Mutating a minibinder against a Paracoccus Lrp/AsnC family regulator

A tryptophan stands out in the helical part of this site, alongside a methionine, a glutamine and a tyrosine, and next to an exposed stretch of β-strand. The target is an Lrp/AsnC family transcriptional regulator from Paracoccus, possibly a single domain of it, and the binder is a 67-residue miniprotein. All structures and binding outcomes here are computed, and none has been measured.

Target sequence: MPDMSDRRILRHLLADPDASNAVLARRAGVTTASLWRRLERMREAGVIPAIQNRVDWRALGWEVEVSLRFTLDKTDPRAFDEFIAAAREVPEVTEIQTFLGSVDLRLSVIARDMAHWQQIYRARILTLPHVSDSDALMLVSTIKDSAELAL

Starting binder: DRELHLRVRGDIAYFEADDQSVAIPISDFDDLERVYDELRRTFPEISAAELVRIARLSRRFLRALRR

Structure prediction before any mutation:
Amino acid sequence: MPDMSDRRILRHLLADPDASNAVLARRAGVTTASLWRRLERMREAGVIPAIQNRVDWRALGWEVEVSLRFTLDKTDPRAFDEFIAAAREVPEVTEIQTFLGSVDLRLSVIARDMAHWQQIYRARILTLPHVSDSDALMLVSTIKDSAELAL
Amino acid sequence: DRELHLRVRGDIAYFEADDQSVAIPISDFDDLERVYDELRRTFPEISAAELVRIARLSRRFLRALRR
């Protein structure tokens, strides 16, 4: 299980995924050497994906992960910049992607539980600027290839 | 293994896995038996216990979006 230093590292990685290891170590209050050992241990334990550098948020007690897709009202040429700036202020937004097509942006959002998700959604997501349409996507099950059948 | 996703768009919940999907009005989630029956018909390979869990989880998520 991650200890208190590991949890601090992951909290700061969440807040700034592009931070250098030196910056991350300073913010988490550990040496750079300690950061490397802890990240490697977490990768080996499956807390962080070994190749993709993705965090397994459920393993850390974040029970809810939602993908939100947005289409913006682009009559204002600043729509993308203003939306992205606002989305970056939301600590629980772990990823922002932009697209060409019918969907303009996708956010990944984590929450500790459904009550926390509702709070984030109402306080932070519904207030994002320039939204003309949105949808929410959540993984609810992994369907196994097992031969076991329900009766 | 394939993934089952809940997509919420407007007042409709879509359960999607690969080439299969079912659309269930959010208002139908007050009656989980109806939701269960629709899911069982569309995804017969999912166990009864898992379908009940999915229906309950989905209702909680939908209620979180509306409150």

In the starting model, the binder's first strand pairs with the target strand from Ala136 to Ile143. The binder's third helix lies over target Val140 and Met138 and reaches the helix bearing Met114, Trp117, Gln118 and Tyr121. Each design adds a mutation to the running best, initially the starting binder.

The first design changes binder Ile46 to Asp, in a loop where the isoleucine rests against target Ile143. Our calculations indicate that this strongly disfavors complex formation. No reliable pose emerges, and the mutation is dropped. A carboxylate is probably a poor replacement for a hydrocarbon side chain beside the target's isoleucine.

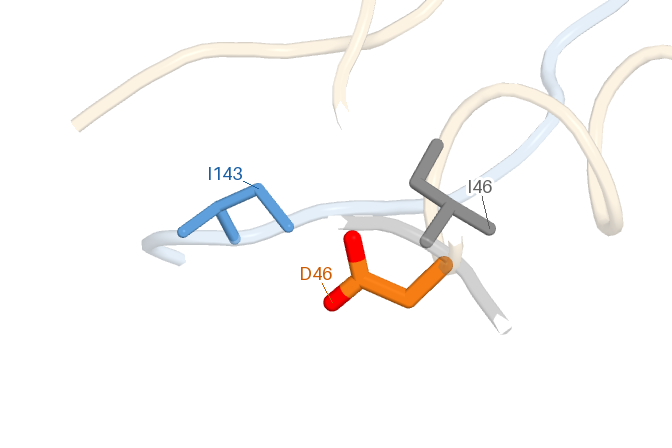
Ile46 to Asp near target Ile143, with the old side chain gray, the new one orange and target residues blue. In every panel, a dashed line is a polar contact in that particular model; some don't hold up in repeat predictions, and the text doesn't count them.

Next is Val8 to Phe in the binder's first strand, where valine hydrogen-bonds through its backbone to target Ala136. The mutation is predicted to make the binder bind worse. The model cannot place the variant confidently. The ring may be too bulky to let the strands pair here.

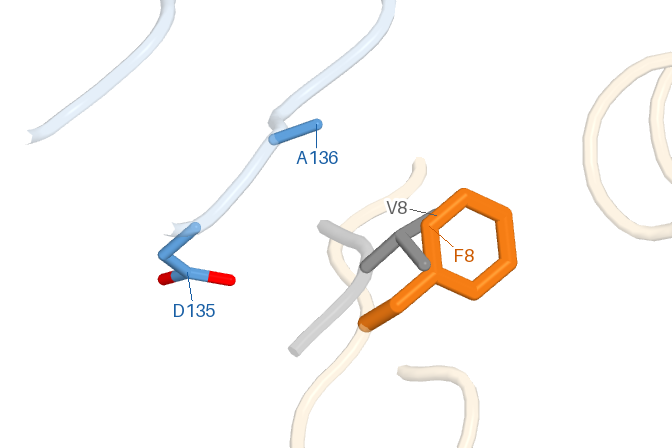
Val8 to Phe beside target Asp135 and Ala136.

Binder Ile54, on the third helix, packs against target Val140 and Ser141 and is changed to Arg. In silico, affinity falls far below the running best. There is no dependable pose to inspect, but burying a long, charged side chain against a valine is likely to be costly.

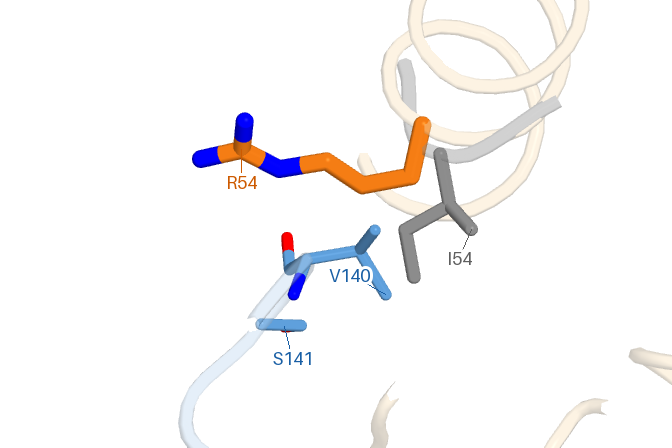
Ile54 to Arg, overlaid on the earlier pose, with target Val140 and Ser141.

Binder Leu6 to Met alters a strand residue whose backbone bonds to target Met138. The calculations indicate that it disfavors the complex. Met6 keeps that bond, and binder Phe15, Glu45 and Glu50 pick up contacts with target Val140, Ile143 and Arg58, respectively. However, binder Val8 loses its bond to Ala136 and Leu57 leaves Val140. The more flexible methionine may hold the strand and helix less firmly in place. Leu6 stays.

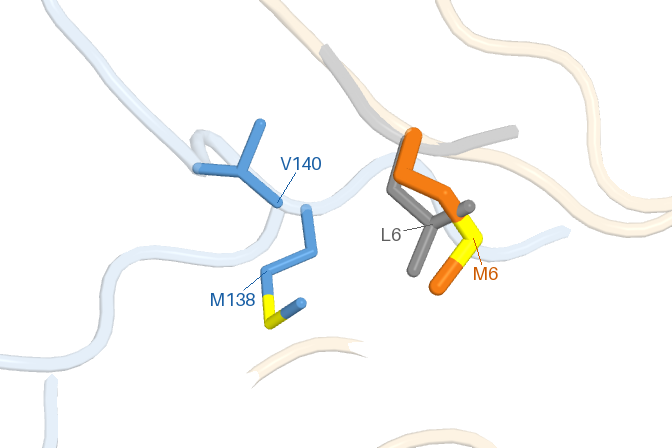
Leu6 to Met with target Met138 and Val140, the old binder overlaid on the new pose.

Arg60 to Ile changes a residue on the binder's third helix that only grazes target Met114. The variant is expected to bind worse, and its pose is uncertain. So faint a contact does not explain the loss, though a β-branched, hydrophobic residue may sit poorly at this point on the helix.

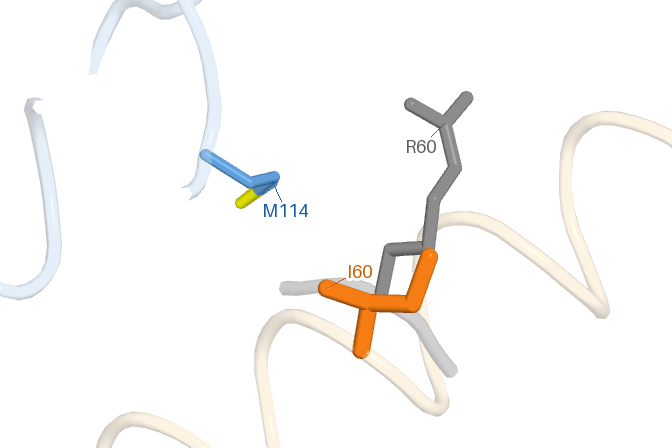
Arg60 to Ile near target Met114.

Binder Val8, the backbone partner of target Ala136, is now changed to Asn. Modelled affinity is on par with the running best. Asn8 only brushes Asp135 and Ala136, without the backbone bond, and binder Phe61 also loses touch with Ala136. Taken with the phenylalanine result, this suggests that size matters more than polarity here. Val8 is retained.

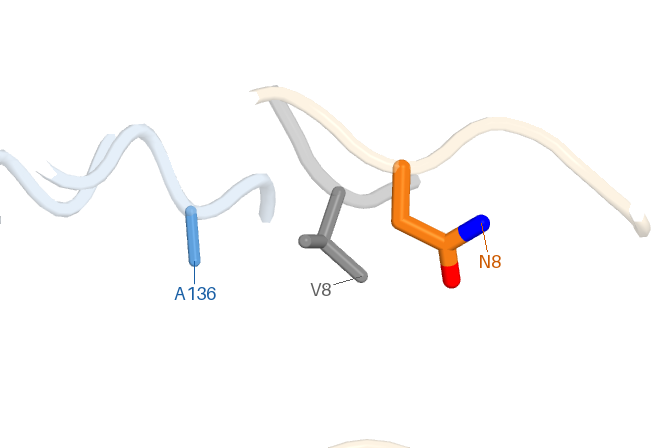
Val8 to Asn beside target Ala136.

Asp1 to Leu replaces the binder's first residue, which lies against target Thr142 and Lys144, close to the like charge of Asp145. Our calculations have this disfavoring complex formation. No trustworthy pose results. Removing a possible repulsion does not appear to be enough, perhaps because a polar residue suits this exposed spot near a lysine.

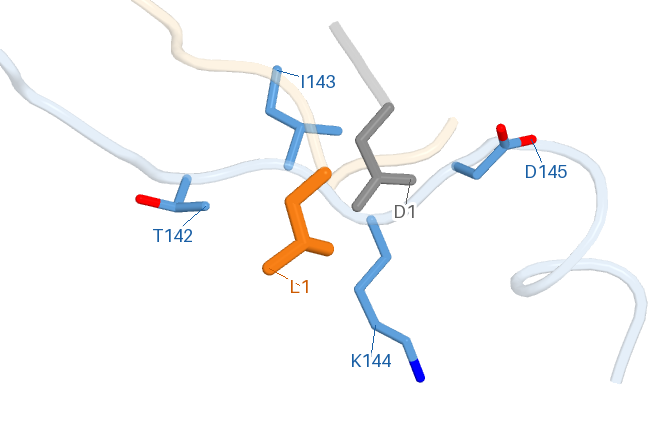
Asp1 to Leu with target Thr142, Ile143, Lys144 and Asp145.

Binder Arg53, on the third helix, hydrogen-bonds to the backbone of target Val140 and is mutated to Trp. The prediction is a much poorer binder. The complex is not confidently modelled. A rigid indole probably cannot reproduce the reach and bonding geometry of arginine, and it may crowd the target strand.

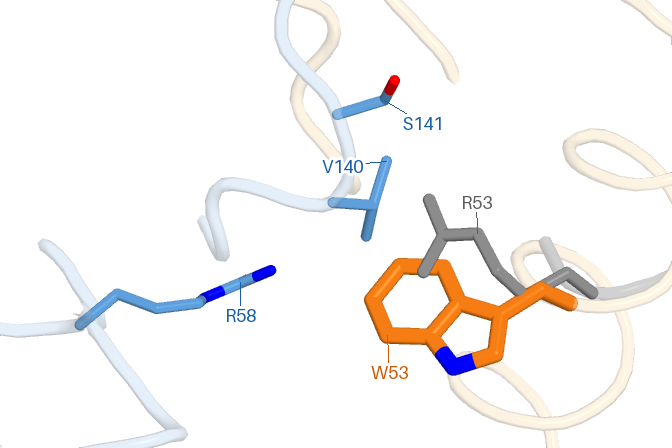
Arg53 to Trp near target Arg58, Val140 and Ser141.

Arg2 to Ala shortens a binder strand residue that both packs against target Ile143 and pairs with its backbone. In silico, affinity declines, and no convincing pose is found. Alanine can still form backbone bonds, so the loss may come from the missing side-chain cover over Ile143 or from a weaker tendency to form a strand.

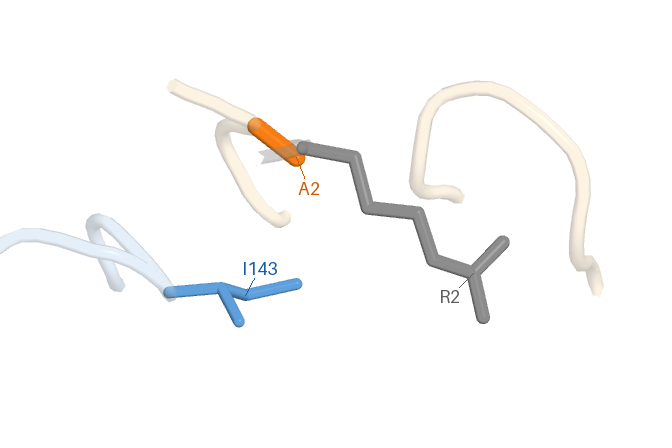
Arg2 to Ala beside target Ile143.

Ala48 to Ile falls early in the binder's third helix, where alanine has no persistent contact with the target. The calculations indicate that it disfavors the complex. The pose is unreliable, and contacts offer no explanation. Isoleucine's lower helix propensity is one possibility.

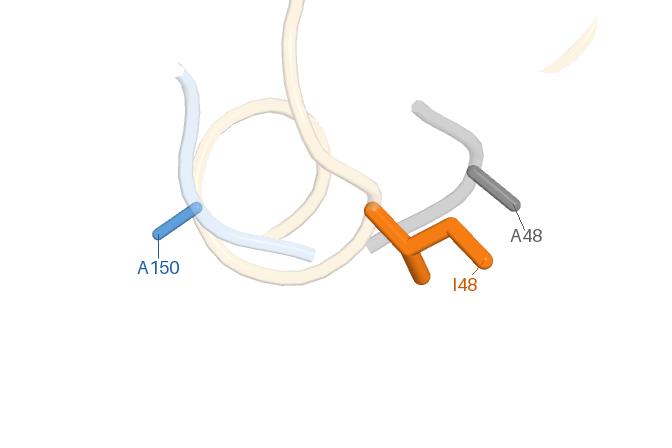
Ala48 to Ile, shown with target Ala150.

Near the other end of that helix, binder Ala64 touches target Gln118 and is changed to Tyr. This is predicted to make the binder bind worse. With no secure pose, the cause is uncertain, but the ring may be too large for the space against the target helix.

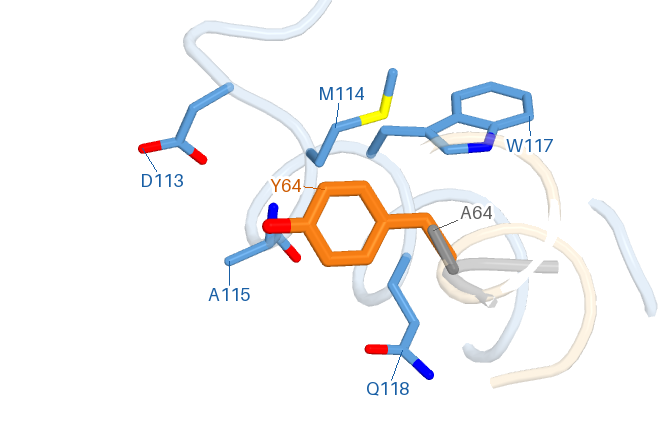
Ala64 to Tyr, overlaid on the earlier pose, with target Met114, Trp117, Gln118 and their neighbours.

Glu3 to Ala trims a binder strand residue that lies against target Leu139. Computed affinity drops relative to the running best. Ala3 makes only glancing contact with Leu139 and Ser141. Binder Arg9 gains a salt bridge to target Asp133 and Glu45 meets Ile143, but these apparently fail to compensate. The methylene groups of glutamate likely provide useful cover for the leucine, and Glu3 is kept.

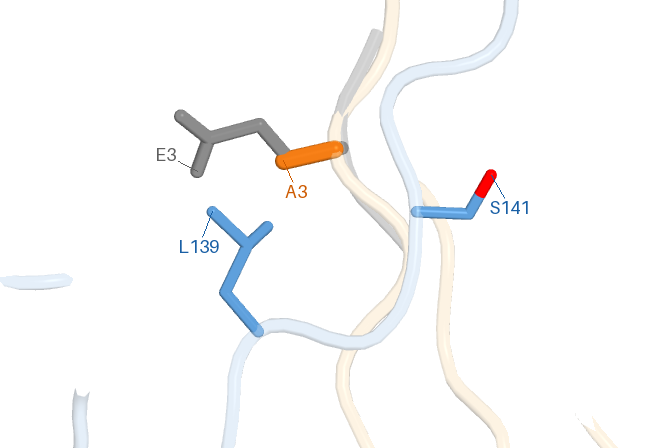
Glu3 to Ala with target Leu139 and Ser141, the old binder overlaid on the new pose.

Binder Ala64, resting on target Gln118, is next changed to Thr. Our calculations indicate that this strongly favors complex formation, and it becomes the running best. Thr64 packs against Met114, Trp117 and Gln118 and hydrogen-bonds to Trp117. Elsewhere, binder His5 reaches target Met138 and Arg9 bridges to Asp133, while Leu4 slips off Ile143. Threonine seems to fill a small space that tyrosine would overfill, while offering the tryptophan a polar partner.

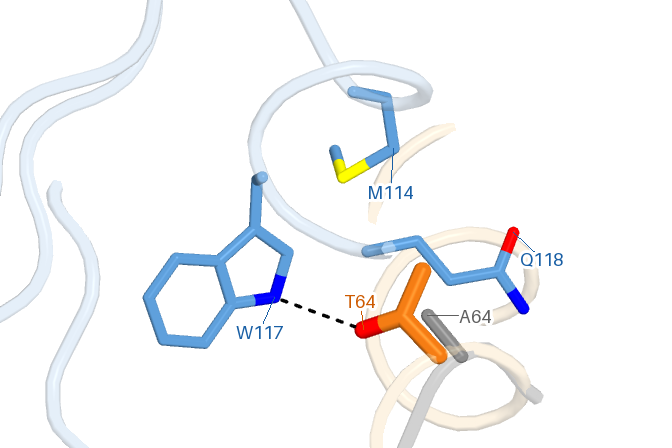
Ala64 to Thr with target Met114, Trp117 and Gln118, the old binder overlaid on the new pose.

On the Thr64 background, binder Leu4 is changed to Ala. This strand residue both packs against target Val140 and Ser141 and bonds to their backbone. The variant is predicted to bind far worse and is dropped. Ala4 keeps the backbone bonds but loses the packing, which suggests that strand pairing needs the support of a substantial hydrophobic side chain here.

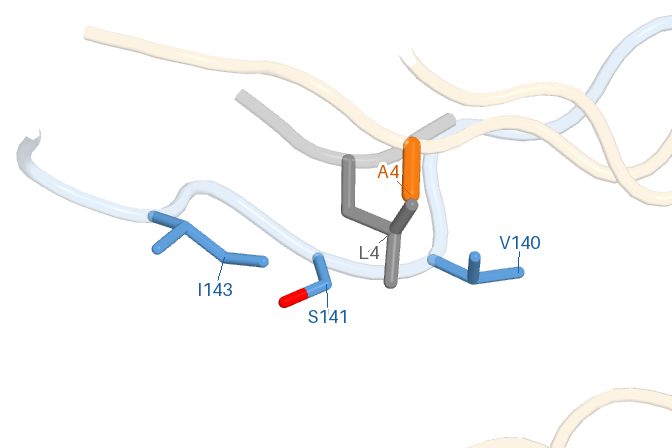
Leu4 to Ala with target Val140, Ser141 and Ile143.

His5 to Trp enlarges the next residue of the binder strand, which lies over target Leu137, Met138 and Leu139. In silico, affinity improves over the running best, so Trp5 is carried forward with Thr64. The indole keeps those contacts and extends to target Ser67. Binder Arg9 stops packing on Asp135, and Arg53 comes near the like charge of target Arg58. A broader ring covering the leucines probably outweighs those costs.

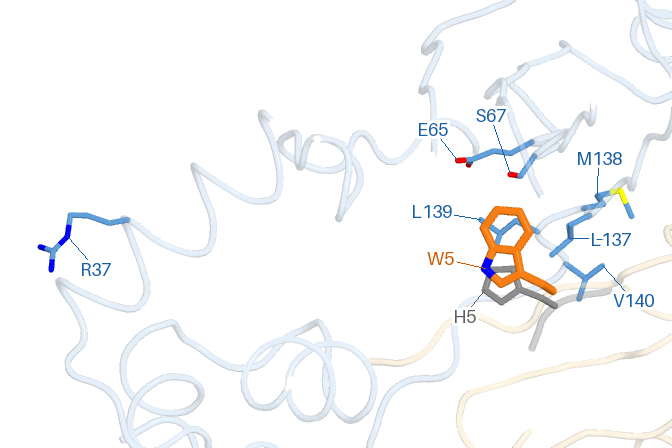
His5 to Trp among target residues including Ser67, Leu137, Met138 and Leu139.

Phe61 to Met changes a residue of the binder's third helix that nestles among target Val66, Met114, Trp117 and Met138. The calculations indicate that this strongly disfavors the complex. Met61 touches the same residues, but binder Thr64 loses its hydrogen bond to Trp117 and its contact with Met114, and Trp5 leaves Ser67. New contacts from binder Leu4 to Ile143 and Thr64 to Tyr121 do not rescue it. The rigid phenyl ring likely fills the pocket better and positions its neighbours, so Phe61 stays.

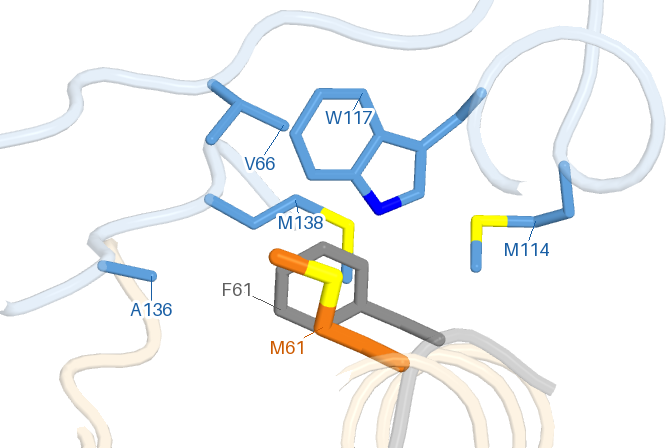
Phe61 to Met among target Val66, Met114, Trp117, Ala136 and Met138.

Binder Arg60, which packs against target Met114 in the running best, is changed to Glu. The variant is predicted to bind about as well and is not adopted. Glu60 keeps the contact, so the sign of the charge seems unimportant. Both residues are polar and helix-friendly, unlike the isoleucine tried on the earlier background.

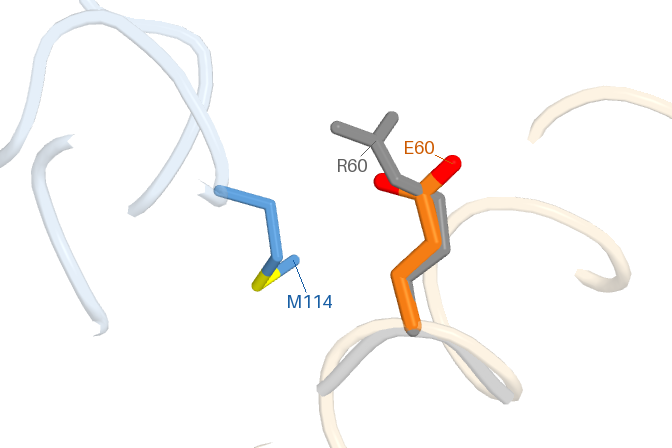
Arg60 to Glu beside target Met114.

The best design overall carries His5 to Trp and Ala64 to Thr. It is predicted to bind far better than the starting binder, and its interface is modelled with confidence.

Final binder: DRELWLRVRGDIAYFEADDQSVAIPISDFDDLERVYDELRRTFPEISAAELVRIARLSRRFLRTLRR

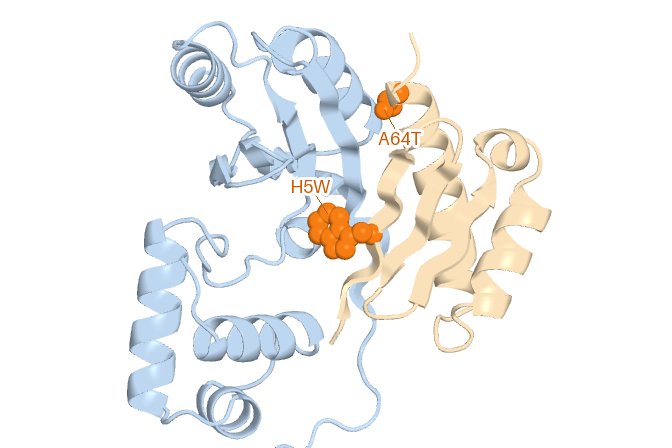
The final complex, target pale blue and binder pale orange, with the side chains that differ from the start as orange spheres.

The predictions favor a binder that pairs a strand with target Ala136 to Ile143 and backs that pairing with side-chain packing. On the binder strand, that means leucine at position 4 against Val140 and Ser141, a broad aromatic at 5 over Leu137 to Leu139, and leucine in preference to methionine at 6. Long side chains at 2 and 3 cover Ile143 and Leu139. Aspartate fares better than leucine at 1, and position 8 accepts a compact residue, polar or not.

Along the binder's third helix and the loop before it, the predictions favor hydrophobic residues at 46 and 54, against target Ile143 and Val140, and arginine at 53 to bond with the Val140 backbone. Around target Trp117, they favor phenylalanine at 61 in the hydrophobic pocket and a small hydrogen-bonding threonine at 64. Position 60 tolerates either charge. The changes to avoid, on these calculations, are charges at 46 and 54, bulky rings at 8, 53 and 64, alanine at 2, 3 and 4, isoleucine at 48 and 60, and methionine in place of the ring at 61.